Mutating a minibinder against a Bacillaceae GNAT family acetyltransferase

Target acetyltransferase: MIQQIKTIQTLPKATIEQLHALQQLSYTSEQQLLTIDPFPPLLETINALATSADALIIRLESGQIVGFLQYDSTREDVVINKLVVHPDYFRQGIGSDLLETLIEDKRNTSIQVETAAKNTPAIKLYQKYGFHKAAQFYAAEGLQLLRLVRP

Starting minibinder, 68 residues: MSEEERKLNALVERAKKRFEEEGIEISDEEIRKTLDVMVAARDHLGLKNMSDEELIEGYVQRYKEKHS

Co-folded model of the target and the binder:
């Protein structure tokens, strides 16, 4: 089941806690892939998440949140800020379902995302859905980023 | 001095103060290098709502965990 949320700020605290727990699991896997320590996505507090004005697309499986896509649509372009999938649900199309939902909802709007150049699974997923590399740069020593855009 | 560099200098000073409060000796150079990466990751990996204070506190606590 897919749920679309206009802003994180409207969610009950219990739901925020579930989203935070899920991103901790996903970011632990991502940290190991990227070998960045401290890894700021793991440092985001529940309170910091709760104050976000971003929108969400949530994927549920039997009442459990198994993935979510967090994005900012307050500007001319849509910006994907997070794409989080529960590690036990990898390769079950959760990321694809979330991204397809966003693309269908925002079909007349450019969508962009920045991700670490080493995050090959995420990059392949984005490219499958028509995102292309618009920039590649070092944001800091040891952190190479890609900006991907779907026109 | 650029605005970006001035902001990073201020962040380094705040982090150093927090480390000193915890009794931790750490060089300005190590703090600066780590914070430079952390700010970039926050800004580009979808965490712009995370405050500088939260970033610094997370750094200090992670450092303590790693060196305990």
């Amino acid at each position: 089941m897919i749920q679309q949320i206009k802003t994180i700020q409207t969610l009950p605290k219990a739901t925020i806690e579930q989203l935070h727990a899920l991103q901790q699991l996903s970011y632990t896997s991502e940290q190991q892939l990227l070998t960045i320590d401290p890894f700021p996505p793991l440092l985001e507090t529940i309170n910091a998440l709760a104050t976000s004005a971003d929108a969400l697309i949530i994927r549920l499986e039997s009442g459990q949140i198994v993935g979510f896509l967090q994005y900012d649509s307050t500007r001319e372009d849509v910006v994907i800020n997070k794409l989080v999938v529960h590690p036990d649900y990898f390769r079950q199309g959760i990321g694809s379902d979330l991204l397809e939902t966003l693309i269908e909802d925002k079909r007349n709007t450019s969508i962009q995302v920045e991700t670490a150049a080493k995050n090959t699974p995420a990059i392949k997923l984005y490219q499958k859905y028509g995102f292309h590399k618009a920039a590649q740069f070092y944001a800091a020593e040891g952190l190479q980023l890609l900006r991907l855009v779907r026109p | 001095m650029s605005e970006e560099e001035r902001k990073l200098n201020a962040l380094v000073e705040r982090a150093k103060k927090r480390f000193e409060e915890e009794g931790i000796e750490i060089s300005d150079e190590e703090i600066r290098k780590t914070l430079d990466v952390m700010v970039a990751a926050r800004d580009h990996l979808g965490l712009k709502n995370m405050s500088d204070e939260e970033l610094i506190e997370g750094y200090v606590q992670r450092y303590k965990e790693k060196h305990s």

The site combines a target loop containing Asp37, Pro38, Phe39 and Pro40 with strands bearing Glu114, Phe137 and Leu145. The binder meets it with helix 2, helix 3 and the loop between them. All structures and binding outcomes here are computed predictions, with no measurements behind them.

Each variant is made from, and compared with, the template, meaning the best design so far. Mutations are always in the binder and carry forward only where stated.

1. Binder Arg62, on helix 3, forms a salt bridge with target Asp37 and rests against Pro38. What does R62Q do?

Prediction: It is expected to hurt. Glutamine hydrogen-bonds to target Asp37 and contacts Pro38 and Leu43, while binder Asn49 and Leu55 lose contacts. A neutral hydrogen bond probably cannot replace the charge pair.

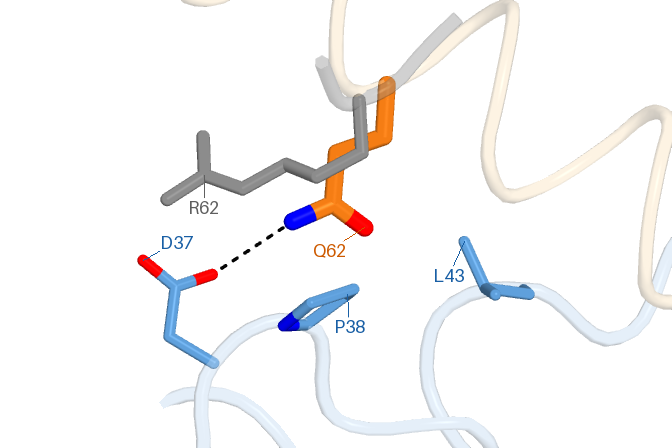
R62Q, with the old side chain gray, the new one orange, and target Asp37, Pro38 and Leu43 blue. Throughout, dashed lines are the polar contacts of just the one model drawn; the text goes by what most predictions agree on, which may be fewer bonds.

2. Binder Gln61, also on helix 3, has no lasting contact with the target. Does Q61G matter?

Prediction: Expected binding is about the same. Glycine makes no steady contact either, and the loss of binder Asn49's hydrogen bond to target Thr51 appears tolerable.

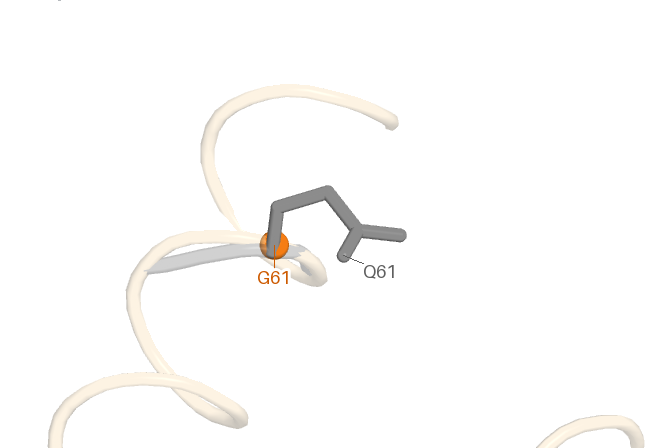
Q61G, with no target residue near enough to draw.

3. Binder Gly58, on helix 3, only grazes target Leu43. How does G58I fare?

Prediction: The variant is expected to be a much weaker binder. Isoleucine packs against target Leu43, but binder Leu55 loses target Pro40 and binder Arg62 loses Pro38. The added bulk may lever helix 3 off these prolines.

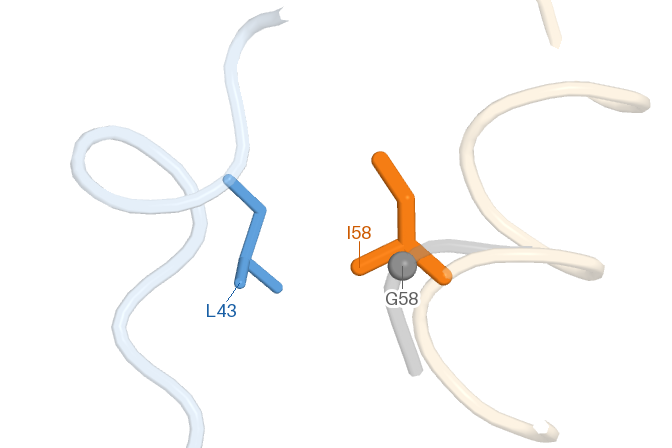
G58I beside target Leu43.

4. Binder Val37, on helix 2, brushes target Ile36, Ala140, Glu141 and Leu143. In the binder's loop, Asn49 hydrogen-bonds to target Thr51 and the Ala48 backbone. What follows from V37Y/N49S?

Prediction: The pair is expected to help, and it enters the template. Tyrosine lies against target Ile36, Pro40, Gly142 and Leu143, and serine against Ala48. The ring plausibly fills space that valine leaves open, although this comparison cannot credit either mutation alone.

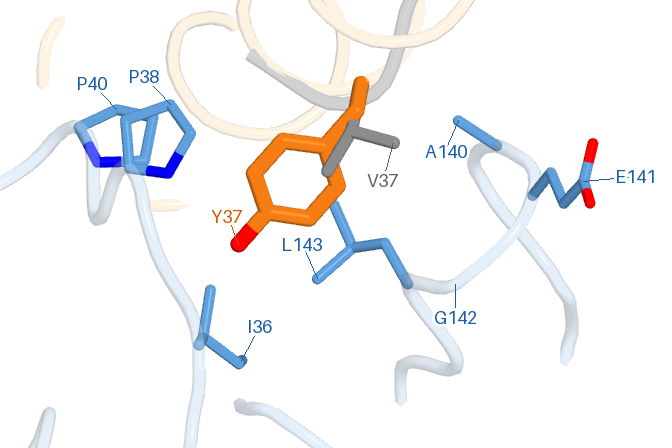
V37Y among target residues including Ile36, Pro40, Gly142 and Leu143.

5. Binder Lys66, near the end of helix 3, forms a salt bridge with target Asp37. What is the effect of K66R?

Prediction: The predicted effect is neutral. Arginine hardly reaches target Asp37, perhaps at little cost because binder Arg62 already pairs with that carboxylate.

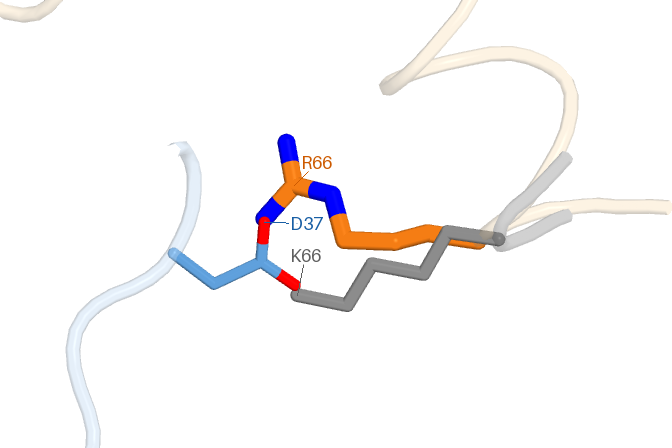
K66R near target Asp37.

6. Leu45, in the binder's loop, lightly touches target Asn81, Glu114, Thr115 and Leu145. How does L45S compare?

Prediction: A weaker binder is expected. Serine retains only a glancing contact with target Asn81. Even loosely packed, leucine probably covers surface that a small polar side chain leaves exposed.

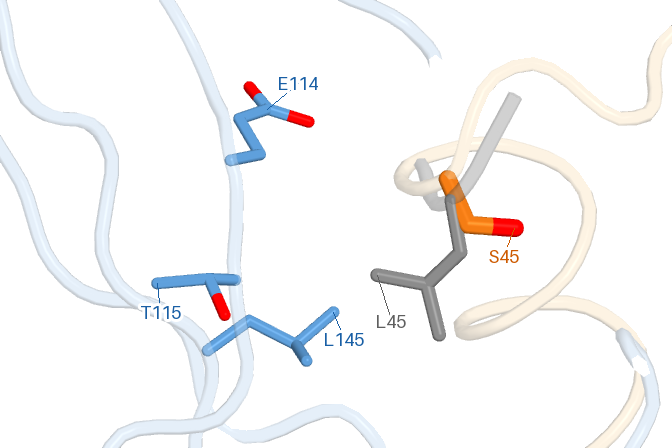
L45S with target Glu114, Thr115 and Leu145.

7. Binder His44, on helix 2, hydrogen-bonds to target Glu114 and nestles against it, Phe137 and Leu145. What happens with H44K?

Prediction: The predicted effect is strongly negative. Lysine keeps those neighbours but loses the hydrogen bond and brings its positive charge near target Arg147. Both changes likely contribute, so a nearby glutamate does not guarantee a good home for lysine.

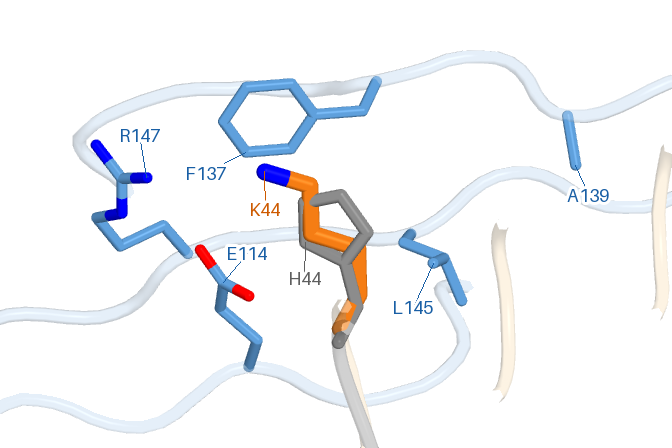
H44K with target Glu114, Phe137, Leu145 and Arg147.

8. Leu47, in the binder's loop, contacts target Pro40, Pro41 and Glu44. What does L47A do?

Prediction: This variant is expected to be a stronger binder and becomes the template. Alanine keeps only target Pro40. Binder Tyr37 trades target Pro40 and Gly142 for Pro38 and a hydrogen bond to the Asp37 backbone, while binder Leu45 settles against target Leu145. Removing bulk may let these neighbours seat better.

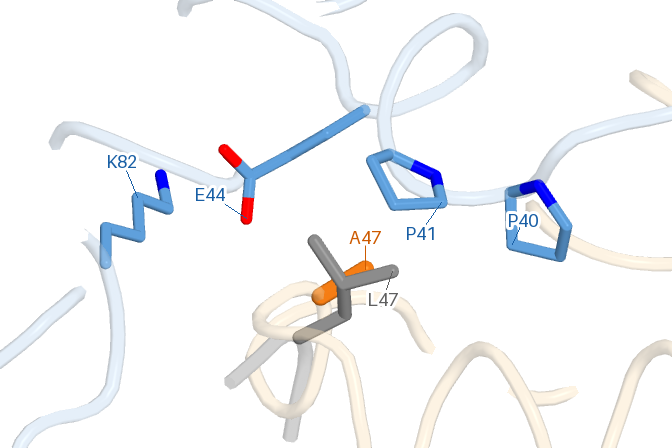
L47A with target Pro40, Pro41, Glu44 and Lys82.

9. Binder Arg32, on helix 2, makes no persistent target contact. Does R32H alter the picture?

Prediction: Little change in binding is expected. Histidine also finds no steady partner, suggesting that the position lies outside the interface.

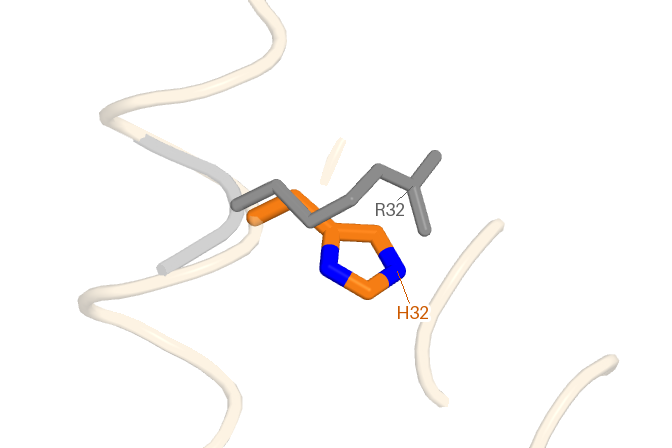
R32H, with no target residue within drawing range.

10. Binder Gln61 still has no regular partner on the target. What about Q61A?

Prediction: It is expected neither to help nor to hurt. Alanine also stays clear of the target. Since helix-favoring alanine and flexible glycine both leave predictions level, this side chain seems unimportant.

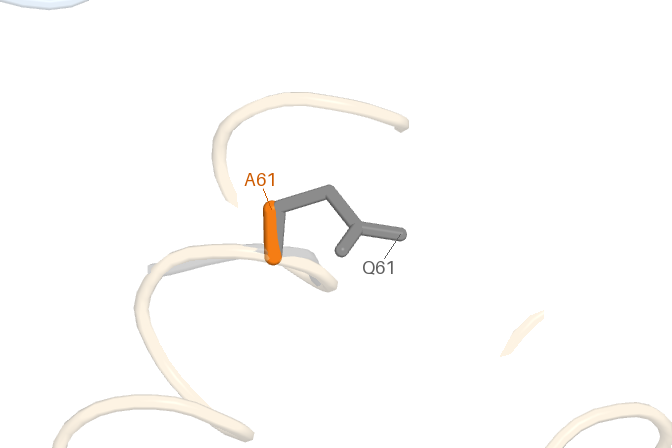
Q61A, with no target residue close enough to show.

11. Binder Tyr37 now contacts target Ile36 and Pro38 and hydrogen-bonds to the backbone of Asp37 and Pro38. How does Y37F, which removes the hydroxyl, fare?

Prediction: Modelled binding stays roughly level, and the template keeps tyrosine. Phenylalanine loses the hydrogen bonds and leans on target Ile36 and Leu143. That nonpolar packing may compensate in this template.

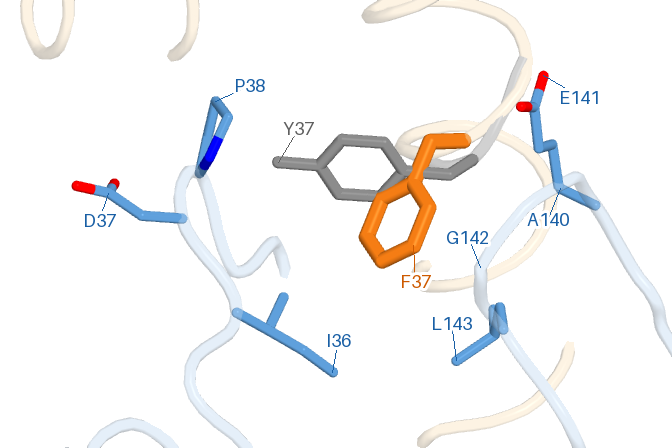
Y37F with target residues including Ile36, Asp37, Pro38 and Leu143.

12. Binder Glu13 sits on helix 1 without steady target contact. What comes of E13A?

Prediction: No appreciable effect is expected. Alanine does not engage the target either, probably because the other helices form the binding face.

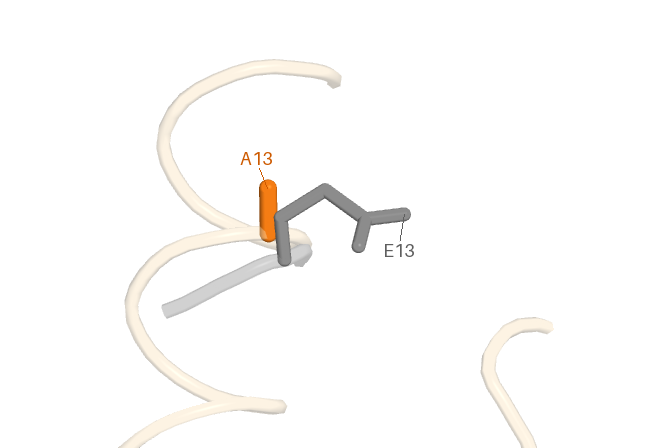
E13A, with no target residue near enough to appear.

13. Binder Arg42, on helix 2, just skims target Pro40. What does R42M do?

Prediction: It is expected to hurt badly. Methionine skims the same proline, so direct contacts do not explain the result. Binder Ala47 and Met50 lose target Pro40, and binder Tyr37 loses its bond to the target Asp37 backbone, hinting that arginine supports the binder's local shape.

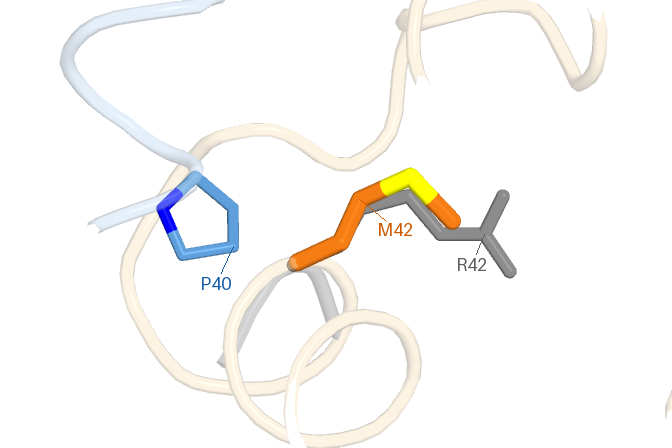
R42M near target Pro40.

14. Binder Ala41, on helix 2, rests on target Pro40. How does A41L compare?

Prediction: The predicted effect is positive, and the template takes up the mutation. Leucine reaches target Phe39, Pro40, Leu143 and Leu145. It probably fills a hydrophobic hollow between the target's loop and strands, outweighing the Pro40 contacts lost by binder Ala47 and Met50.

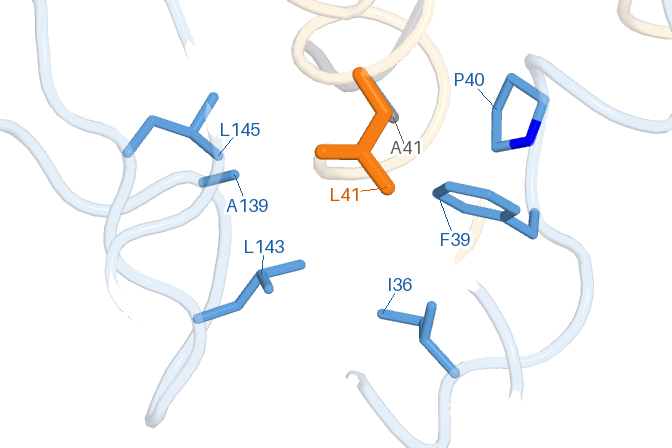
A41L among target residues including Phe39, Pro40, Leu143 and Leu145.

15. Binder Leu45 now packs against target Phe39, Thr115 and Leu145, and binder Ser49 against target Ala48. What follows from L45A/S49E?

Prediction: A far weaker binder is expected. Alanine merely grazes target Pro41, and glutamate lies near the like-charged target Asp54. Lost packing and repulsion are both plausible causes, but their shares cannot be separated.

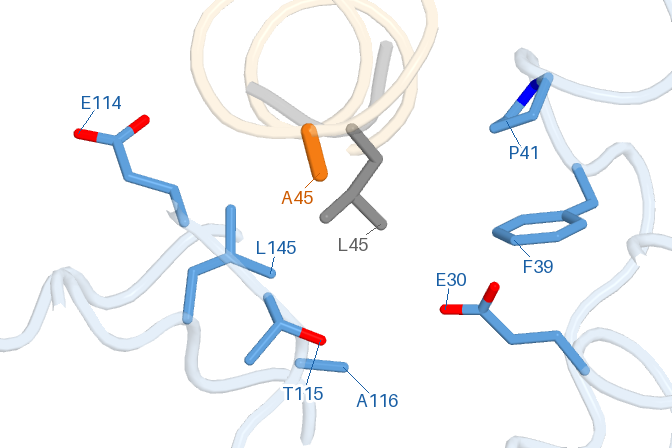
L45A with target residues including Phe39, Pro41, Thr115 and Leu145.

16. With binder Leu45 still against target Phe39, Thr115 and Leu145, what does L45V do?

Prediction: The mutation is expected to hurt. Valine holds only target Thr115, although binder Gly46 gains a backbone hydrogen bond with target Asn81. As with serine, the shorter side chain seems to lack the reach this position needs.

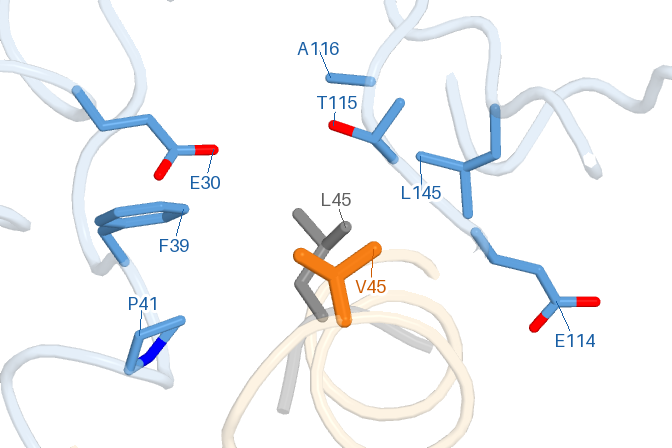
L45V with target residues including Phe39, Thr115 and Leu145.

17. Binder Thr34, on helix 2, sits against target Pro38. What is the effect of T34W?

Prediction: The predicted effect is large and negative. Tryptophan contacts target Asp37 and Pro38, but binder Tyr37 loses its hydrogen bonds to their backbone and its packing with Pro38. The bulky indole probably crowds tyrosine out.

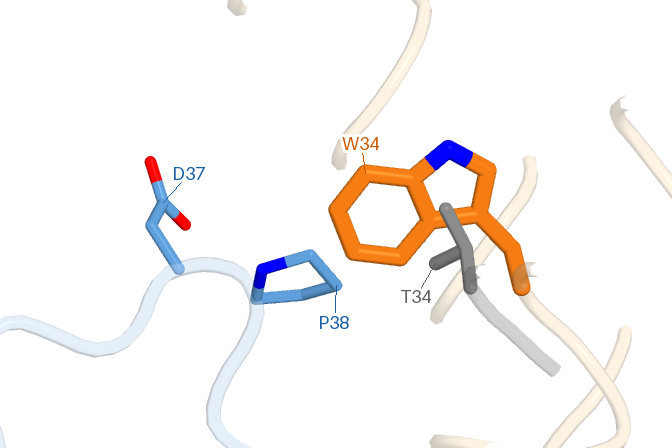
T34W beside target Asp37 and Pro38.

18. In the template containing Leu41, binder Tyr37 contacts target Ile36, Pro38 and Ala140 and bonds to the Asp37 and Pro38 backbone. How does Y37F fare here?

Prediction: This time it is expected to hurt. Phenylalanine touches target Ile36, Ala139 and Ala140 without hydrogen bonds, and binder Leu41 loses target Phe39 and Leu145. Unlike in variant 11, the ring does not gain target Leu143, so the hydroxyl may matter more once leucine occupies the neighbouring space.

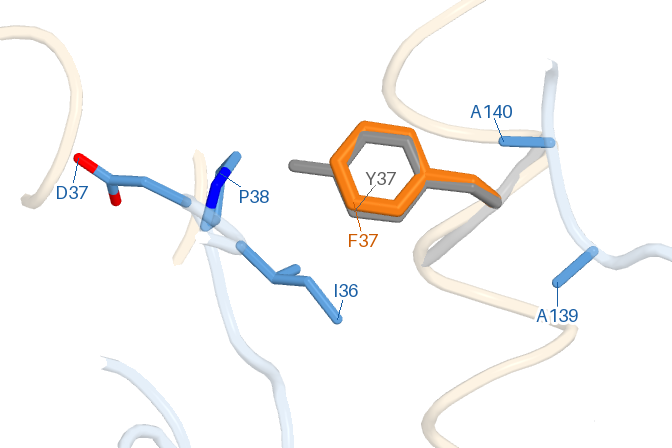
Y37F with target Ile36, Asp37, Pro38, Ala139 and Ala140.

19. Binder Tyr37 has those same contacts, and Lys48, in the binder's loop, hydrogen-bonds to target Asn81. What happens with Y37F/K48Y?

Prediction: The variant is expected to be a much weaker binder. Phenylalanine contacts target Ile36 and Ala140, and binder Leu41 again loses target Phe39 and Leu145. Binder Tyr48 lies against target Asn81 and hydrogen-bonds to it and Asp54. Comparison with variant 18 suggests that K48Y adds a cost despite these contacts, possibly by removing a positive charge near target Asp54.

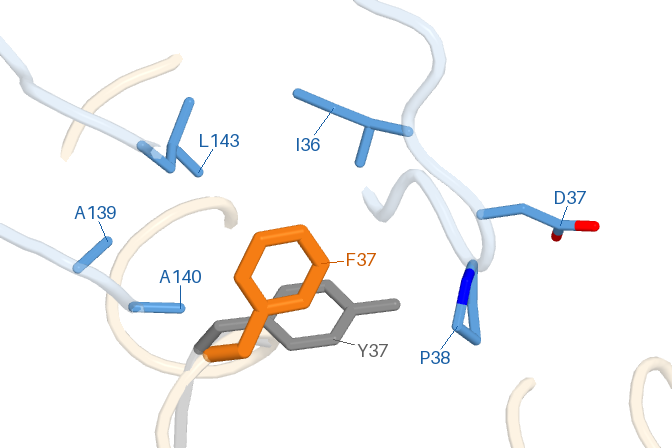
Y37F with target residues including Ile36, Asp37, Pro38 and Ala140.

The best design overall is variant 14, which carries V37Y/A41L/L47A/N49S and is expected to be a much stronger binder than the starting design.

Final sequence: MSEEERKLNALVERAKKRFEEEGIEISDEEIRKTLDYMVALRDHLGAKSMSDEELIEGYVQRYKEKHS

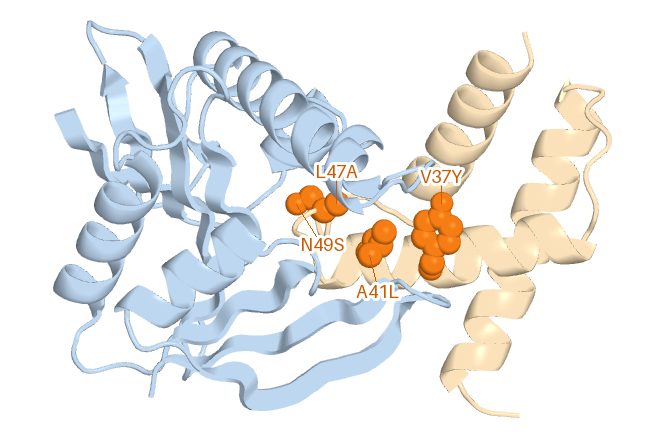
The final complex, with the target pale blue, the binder pale orange and side chains that differ from the start as orange spheres.

The predictions favor a binder whose helix 2 spans the target's proline-rich loop and the neighbouring strands. Leucine suits binder positions 41 and 45, where it is long enough to reach target Phe39 and Leu145. Binder position 37 suits an aromatic ring, preferably tyrosine once Leu41 is present, since its hydroxyl can bond to the target's backbone. The favored polar anchors are binder His44, paired with target Glu114, and binder Arg62, paired with target Asp37.

The predictions also favor small residues at binder positions 47 and 58, and keeping the binder's Thr34, Arg42 and probably Lys48. Binder positions 13, 32, 61 and 66 tolerate the substitutions tried. The changes to avoid are heavy bulk at binder positions 34 and 58, a shorter side chain at 45 and, more tentatively, like charges near target Arg147 or Asp54. A new contact is best judged together with the contacts it displaces.